Designing a minibinder against bacterial RNA pyrophosphohydrolase

A phenylalanine on an arginine-rich loop marks this site on bacterial RNA pyrophosphohydrolase, and both helices of a 64-residue minibinder start out against it. All structures and outcomes here are computed predictions, and none has been tested experimentally.

Target sequence: MQNFEPIFANDGYRPNVGIIICNNQGQLFWARRVNQDGWQFPQGGVSRNESLVEAMYRELQEETGLQKEQVRLVAHTKEWLRYDLPRRLLRNQRRRAQSTGRRRVNFRGQKQVWFLIELIEDDSVVDLAAGLETPEFDSWRWVDMHHAIDNIVEFKKTVYQRALSELHEFLPTNN

Starting binder: MDLNDEDFKEELKEYLEALYFFKDWLKWVKENDGEDSEEYEELKDEFEDFYDSFLGFIEKYLGF

Modelled complex:
């Protein structure tokens, strides 16, 4: 985890954890966000008062209801994986910074560490409604990694490819 | 000015993902830096500019 220090580097990237959940057949948890037509792996921002591993388990519980004891931590990516939002969506940052002249907040995208975890209990322990407030997801299913890469929004695709390229060797072998 | 269905769908997907990011990012900055922080106010201004861009995209699709 030392390769990730300092987590809060004022570099324009929000520090974030991603969670790839696999089953014993090497299939991956793929979930649909509430009120949006967008499927993804679970992910979430890192708070200033927690470690990356703590953030991962907190997001896991909040988004899927899965407890630390119901999963096995298999691996994580070695370095931050960054993605930017498309520049056309952020075009006013330069103009606003020039007009205010100071301490501009540089909003570029996210930097993520990806964790691979294995669900070691029955699928019925997944509870998308177990979170504290509004659920993040309203549906989920098992998919292969090519499905996830093919269906994630374009500007996240490179990070998904890099994370899965690094982590796929640790997936259980399919039969 | 109309986009074909495939170009429109692709660009719409990117706008919707960015909207999701701003919603989640605003929540994160509020929790970590506070509702009264300069960082939160600047991110809100960025979101408003993004939102205007998104509305312009929709208006273009509708032919206005």
């Amino acid at each position: 985890m030392q390769n990730f220090e300092p987590i809060f580097a004022n570099d324009g990237y929000r520090p974030n954890v991603g969670i790839i959940i696999c089953n014993n057949q090497g299939q991956l948890f793929w979930a649909r966000r509430v009120n949006q037509d967008g499927w993804q792996f679970p992910q979430g921002g890192v708070s200033r008062n927690e470690s990356l591993v703590e953030a991962m388990y907190r997001e896991l519980q909040e988004e899927t209801g899965l407890q630390k004891e119901q999963v096995r931590l298999v691996a994580h990516t070695k370095e931050w994986l960054r993605y930017d939002l498309p520049r056309r969506l952020l075009r006013n940052q330069r103009r606003r910074a020039q007009s205010t002249g100071r301490r501009r907040v540089n909003f570029r995208g996210q930097k993520q560490v990806w964790f691979l975890i294995e669900l070691i209990e029955d699928d019925s322990v997944v509870d998308l409604a177990a979170g504290l407030e509004t659920p993040e997801f309203d549906s989920w299913r098992w998919v292969d990694m090519h499905h996830a890469i093919d269906n994630i929004v374009e500007f996240k695709k490179t990070v998904y490819q890099r994370a899965l390229s690094e982590l796929h060797e640790f997936l259980p072998t399919n039969n | 000015m109309d986009l074909n269905d495939e170009d429109f769908k692709e660009e719409l997907k990117e706008y919707l993902e960015a909207l999701y990011f701003f919603k989640d990012w605003l929540k994160w900055v509020k929790e970590n830096d506070g509702e009264d922080s300069e960082e939160y106010e600047e991110l809100k201004d960025e979101f408003e500019d993004f939102y205007d861009s998104f509305l312009g995209f929709i208006e273009k699709y509708l032919g206005f």

Each round alters the working design, meaning the best so far, and is compared with it. Substitutions always refer to the binder.

The first round combines W25L, D33Y and E46Q. On helix 1, Trp25 lies against target Arg14, Phe107 and Gly109, and Asp33 pairs with target Arg48; on helix 2, Glu46 meets target Gln93 and Arg96. The variant is predicted to bind more tightly and becomes the working design. Leu25 still touches Arg14 and Phe107, Tyr33 makes little contact, and Gln46 packs against Phe107 and hydrogen-bonds to its backbone. That closer hold on the loop may help, though no substitution is isolated.

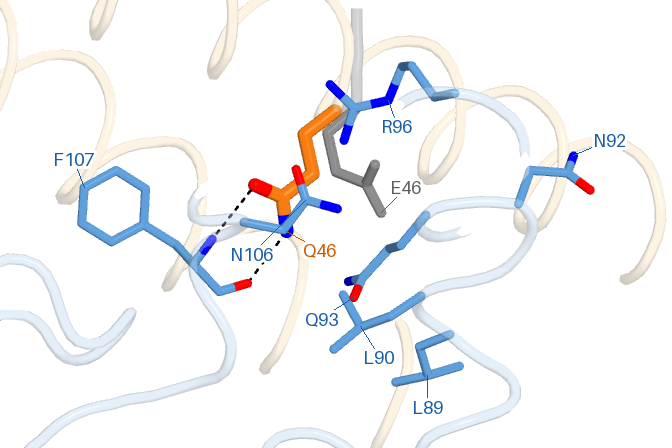
E46Q beside target Arg96, Asn106 and Phe107, with the old side chain gray, the new one orange and target residues blue. In every panel, a dashed line is a polar contact in that particular model; the text follows the consensus of the predictions, so the two can differ.

Next, Y20N replaces a helix 1 tyrosine resting on target Arg33. It is predicted to improve binding and is kept. Asn20 retains that contact and hydrogen-bonds to target Gln36, suggesting that a compact amide suits this polar spot.

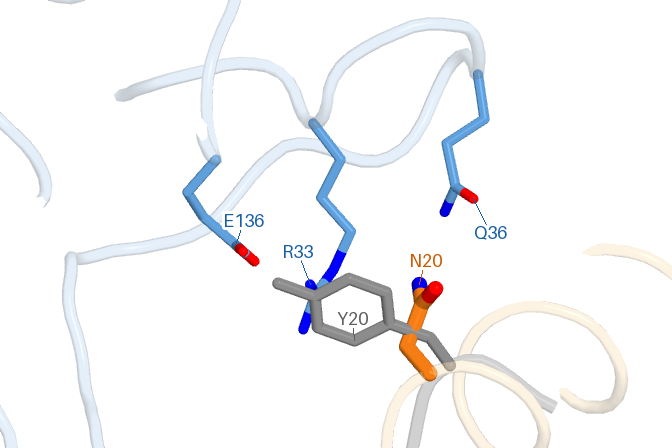
Y20N with target Arg33, Gln36 and Glu136.

K13R and E42S come together. Lys13 touches target Val153 and hydrogen-bonds to the Asn151 backbone, while Glu42, on helix 2, lies against target Arg104. Tighter binding is predicted, and both carry forward. Arg13 reproduces the lysine's contacts, and Ser42 adds a hydrogen bond to the backbone of target Val105. Either substitution could be responsible.

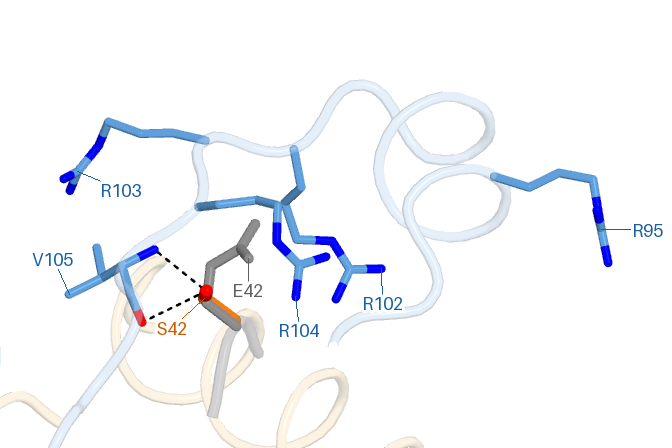
E42S near target Arg104 and Val105.

E10K and E39V alter glutamates that only graze the target, the former at Glu154 and the latter at Asn10 and Val105. The pair is predicted to improve binding and is retained. Lys10 remains peripheral, but Val39 reaches target Phe107 from helix 2. Nonpolar cover for the ring may contribute, as may removing an acid near Glu154.

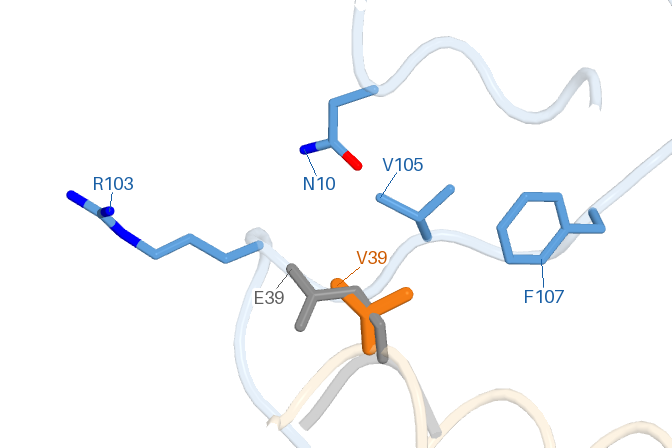
E39V near target Val105 and Phe107.

F50H changes a helix 2 phenylalanine that sits against target Leu89. This design is predicted to bind more weakly, so Phe50 stays. The histidine keeps the contact and even hydrogen-bonds to the Leu89 backbone, but binder Val29 and Val39 lose target Phe107. A polar ring is probably a poorer partner for leucine.

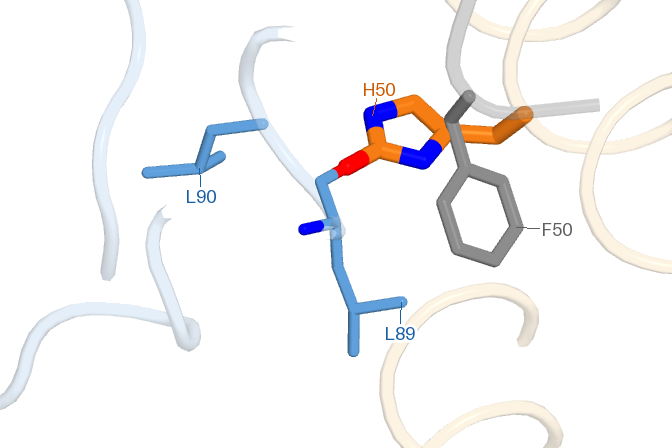
F50H beside target Leu89 and Leu90.

The next round tries E14K and K27Q on helix 1. Glu14 forms a salt bridge with target Arg88 and touches Phe155; Lys27 has no lasting partner. The pair is predicted to impair binding severely and is dropped. Lys14 finds target Glu154 but puts positive charge beside Arg88, and binder Glu17 loses its salt bridge to target Arg33. The charge reversal is the likelier cause, although it is not tested alone.

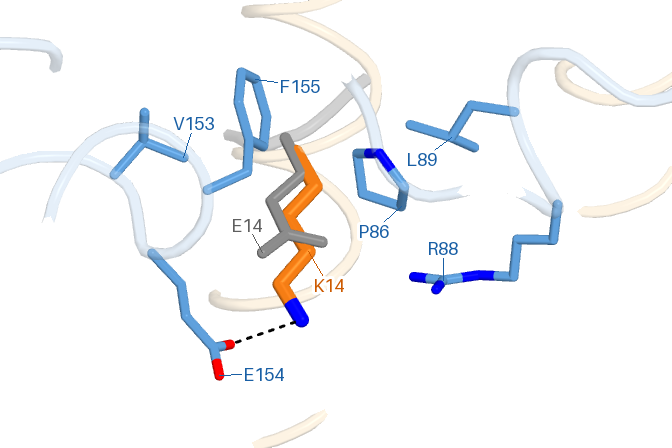
E14K among target Arg88, Glu154 and Phe155.

F21M and D49K follow. Phe21, midway along helix 1, lies on target Leu85, Gly109 and Gln110, while Asp49, on helix 2, touches target Asn92 and pairs with Arg94. Predicted binding weakens, and neither is kept. Met21 reaches further across the site, but Lys49 gives up the salt bridge and sits near target Arg104, and binder Val29 and Val39 again leave Phe107. The lost ring or the repulsion could explain it.

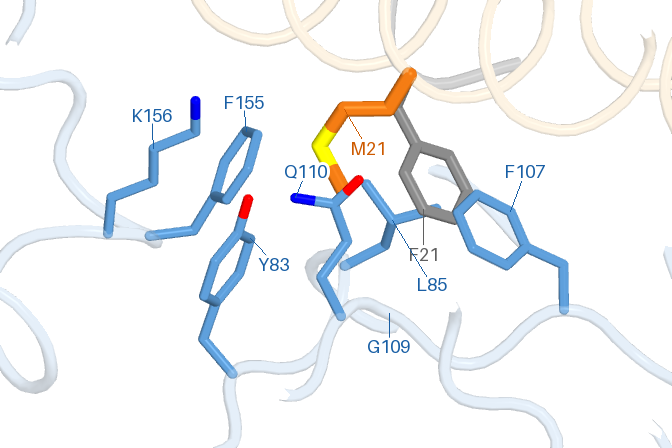
F21M among target Tyr83, Leu85, Phe107 and Gln110.

L16I and D45G involve marginal contacts, Leu16 with target Gln36 and Asp45 with target Arg104. Predicted binding is essentially unchanged, and the working design stands. Both replacements stay just as marginal, presumably leaving little to gain or lose.

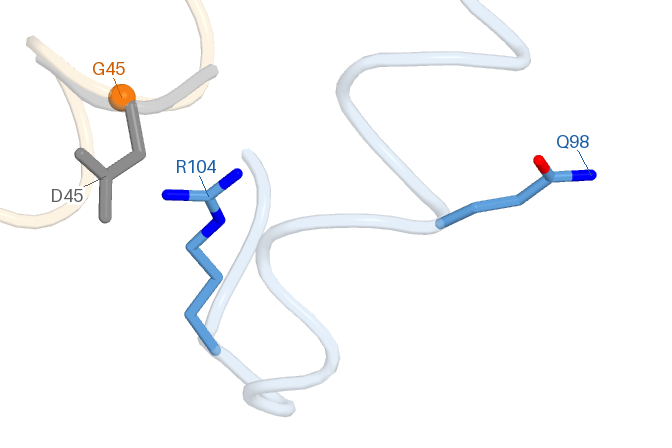
D45G near target Gln98 and Arg104.

D45E and D52K both fall on helix 2, where Asp45 brushes target Arg104 and Asp52 pairs with target Arg94. The variant is predicted to bind about as well and is set aside. Glu45 gains a salt bridge to Arg104 while Lys52 loses contact, so the effects may cancel or both be small.

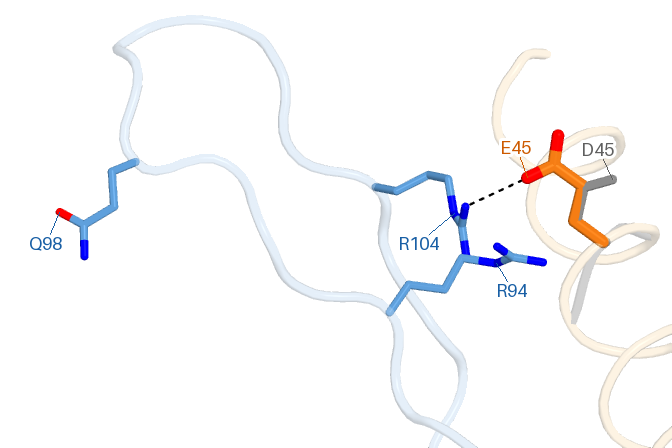
D45E with target Arg94, Gln98 and Arg104.

D45E is then tried alone, lengthening the same aspartate near target Arg104. Again predicted binding holds level, and Asp45 stays. The salt bridge forms as before, which suggests that neither it nor the one at binder position 52 is worth much, perhaps because water competes for these charges.

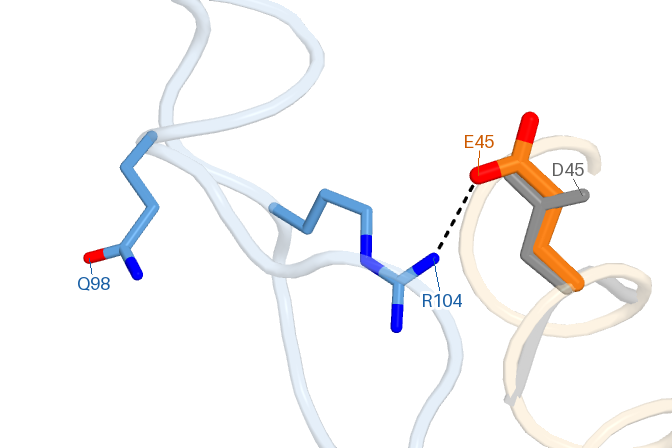
D45E beside target Gln98 and Arg104.

N20L and F21W change neighbors: Asn20, hydrogen-bonded to target Gln36, and Phe21, seated on target Leu85, Gly109 and Gln110. Together they are predicted to impair binding and are discarded. Trp21 touches more of the target, but Leu20 cannot make the hydrogen bond, and the salt bridge from binder Glu17 to target Arg33 disappears. The added bulk seems not to repay these polar losses.

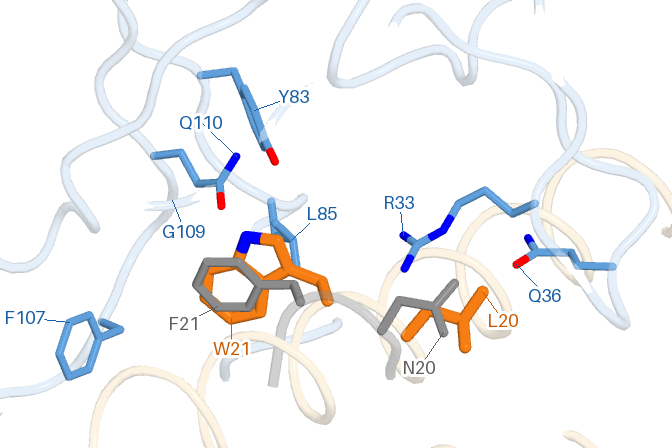
N20L and F21W with target Arg33, Gln36, Leu85 and Phe107.

D45L and D49N remove the acid near target Arg104 and the one engaging target Asn92 and Arg94. No appreciable change in binding is predicted, and neither is adopted. Leu45 has no steady partner, and Asn49 keeps only Asn92, so the salt bridge from position 49 looks dispensable.

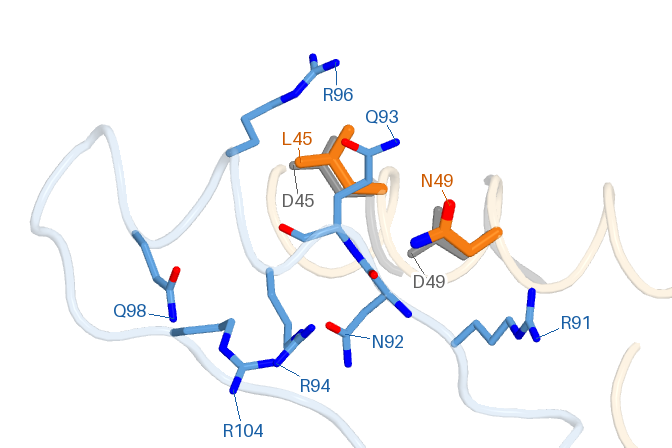
D45L and D49N near target Asn92, Arg94 and Arg104.

S42N and E48I replace a serine hydrogen-bonded to the backbone of target Val105 and a glutamate that skims target Arg94. Predicted binding is much the same, leaving the working design in place. Both new side chains make only glancing contact, implying that the serine's hydrogen bond is not essential.

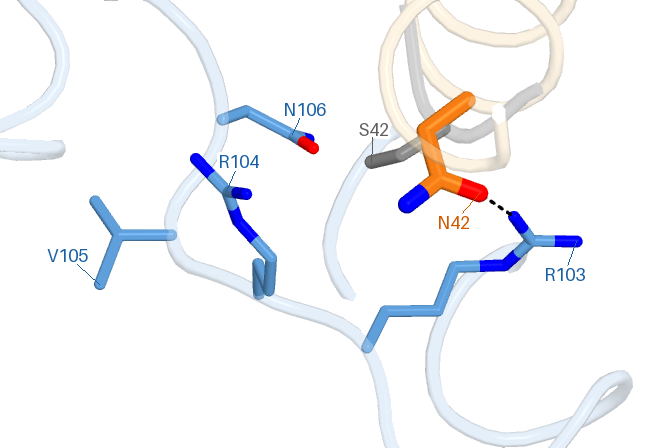
S42N beside target Arg104 and Val105.

L25F enlarges the leucine lying against target Arg14 and Phe107. The design is predicted to bind much more weakly, and Leu25 remains. Phe25 has the same partners, yet binder Val29 loses Phe107 and binder Glu17 loses its salt bridge to target Arg33. The ring may crowd helix 1 out of position, which would fit the earlier gain when tryptophan was among the residues replaced.

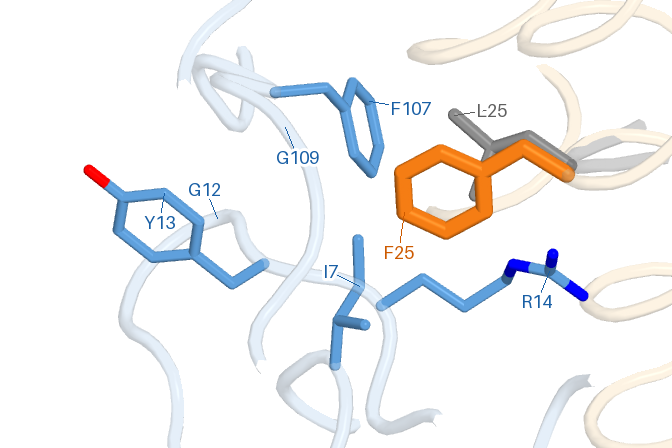
L25F with target Arg14, Phe107 and Gly109.

Y15R and L43A alter Tyr15, which rests on target Leu89, and Leu43, now only lightly touching target Phe107. The pair is predicted to improve binding and joins the working design. Arg15 keeps the Leu89 contact despite lying near positive target Arg88, Ala43 stays marginal, and binder Tyr33 gains a hydrogen bond to target Asn10. These contacts do not clearly explain the gain.

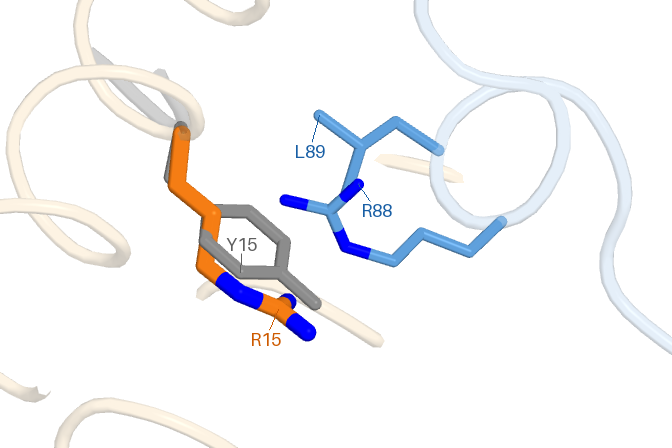
Y15R beside target Arg88 and Leu89.

L25F returns with D52E. Leu25 still meets target Arg14 and Phe107, while Asp52 now has no stable contact. Weaker binding is predicted, and both are rejected. Glu52 pairs with target Arg96, but binder Asp45 loses a salt bridge to target Arg104, and Val29 once more parts from Phe107, consistent with crowding at position 25.

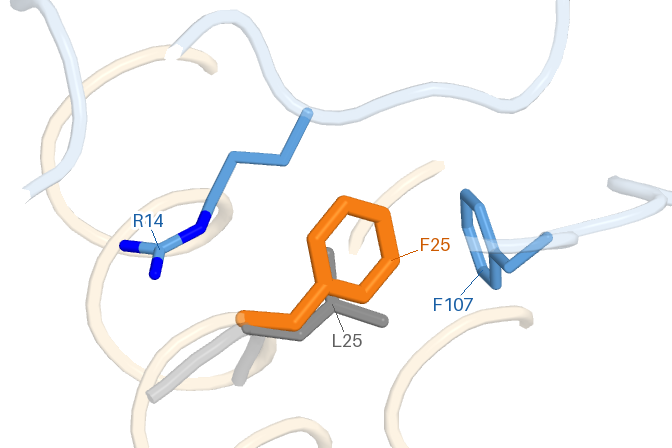
L25F against target Arg14 and Phe107.

The best design overall carries E10K, K13R, Y15R, Y20N, W25L, D33Y, E39V, E42S, L43A and E46Q, and is predicted to bind far more tightly than the start, with a confidently modelled interface.

Final binder: MDLNDEDFKKELRERLEALNFFKDLLKWVKENYGEDSEVYESAKDQFEDFYDSFLGFIEKYLGF

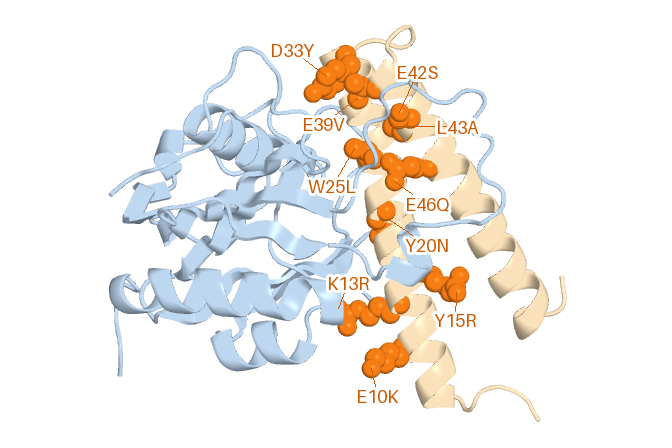
The final complex, with the target pale blue, the binder pale orange and side chains that differ from the start as orange spheres.

The predictions favor a binder that surrounds target Phe107 with modest side chains: leucine at 25, valines at 29 and 39, and a glutamine at 46 that reaches the loop backbone. They favor phenylalanines at 21 and 50, near target Leu85 and Leu89, a small amide at 20 for target Gln36, and glutamates at 14 and 17 facing target Arg88 and Arg33. Binder Trp28, against target Phe8, Arg14 and Pro15, also carries the modelled interface, though it is never varied.

The acids at binder positions 45, 48, 49 and 52 appear to matter little. The things to avoid are an aromatic ring at 25, histidine at 50 and, judging from paired substitutions, lysine at 14 or a reshaped side chain at 21. Every variant predicted to bind more weakly loses either the packing of binder Val29 on target Phe107 or the salt bridge from binder Glu17 to target Arg33, so the predictions favor preserving both.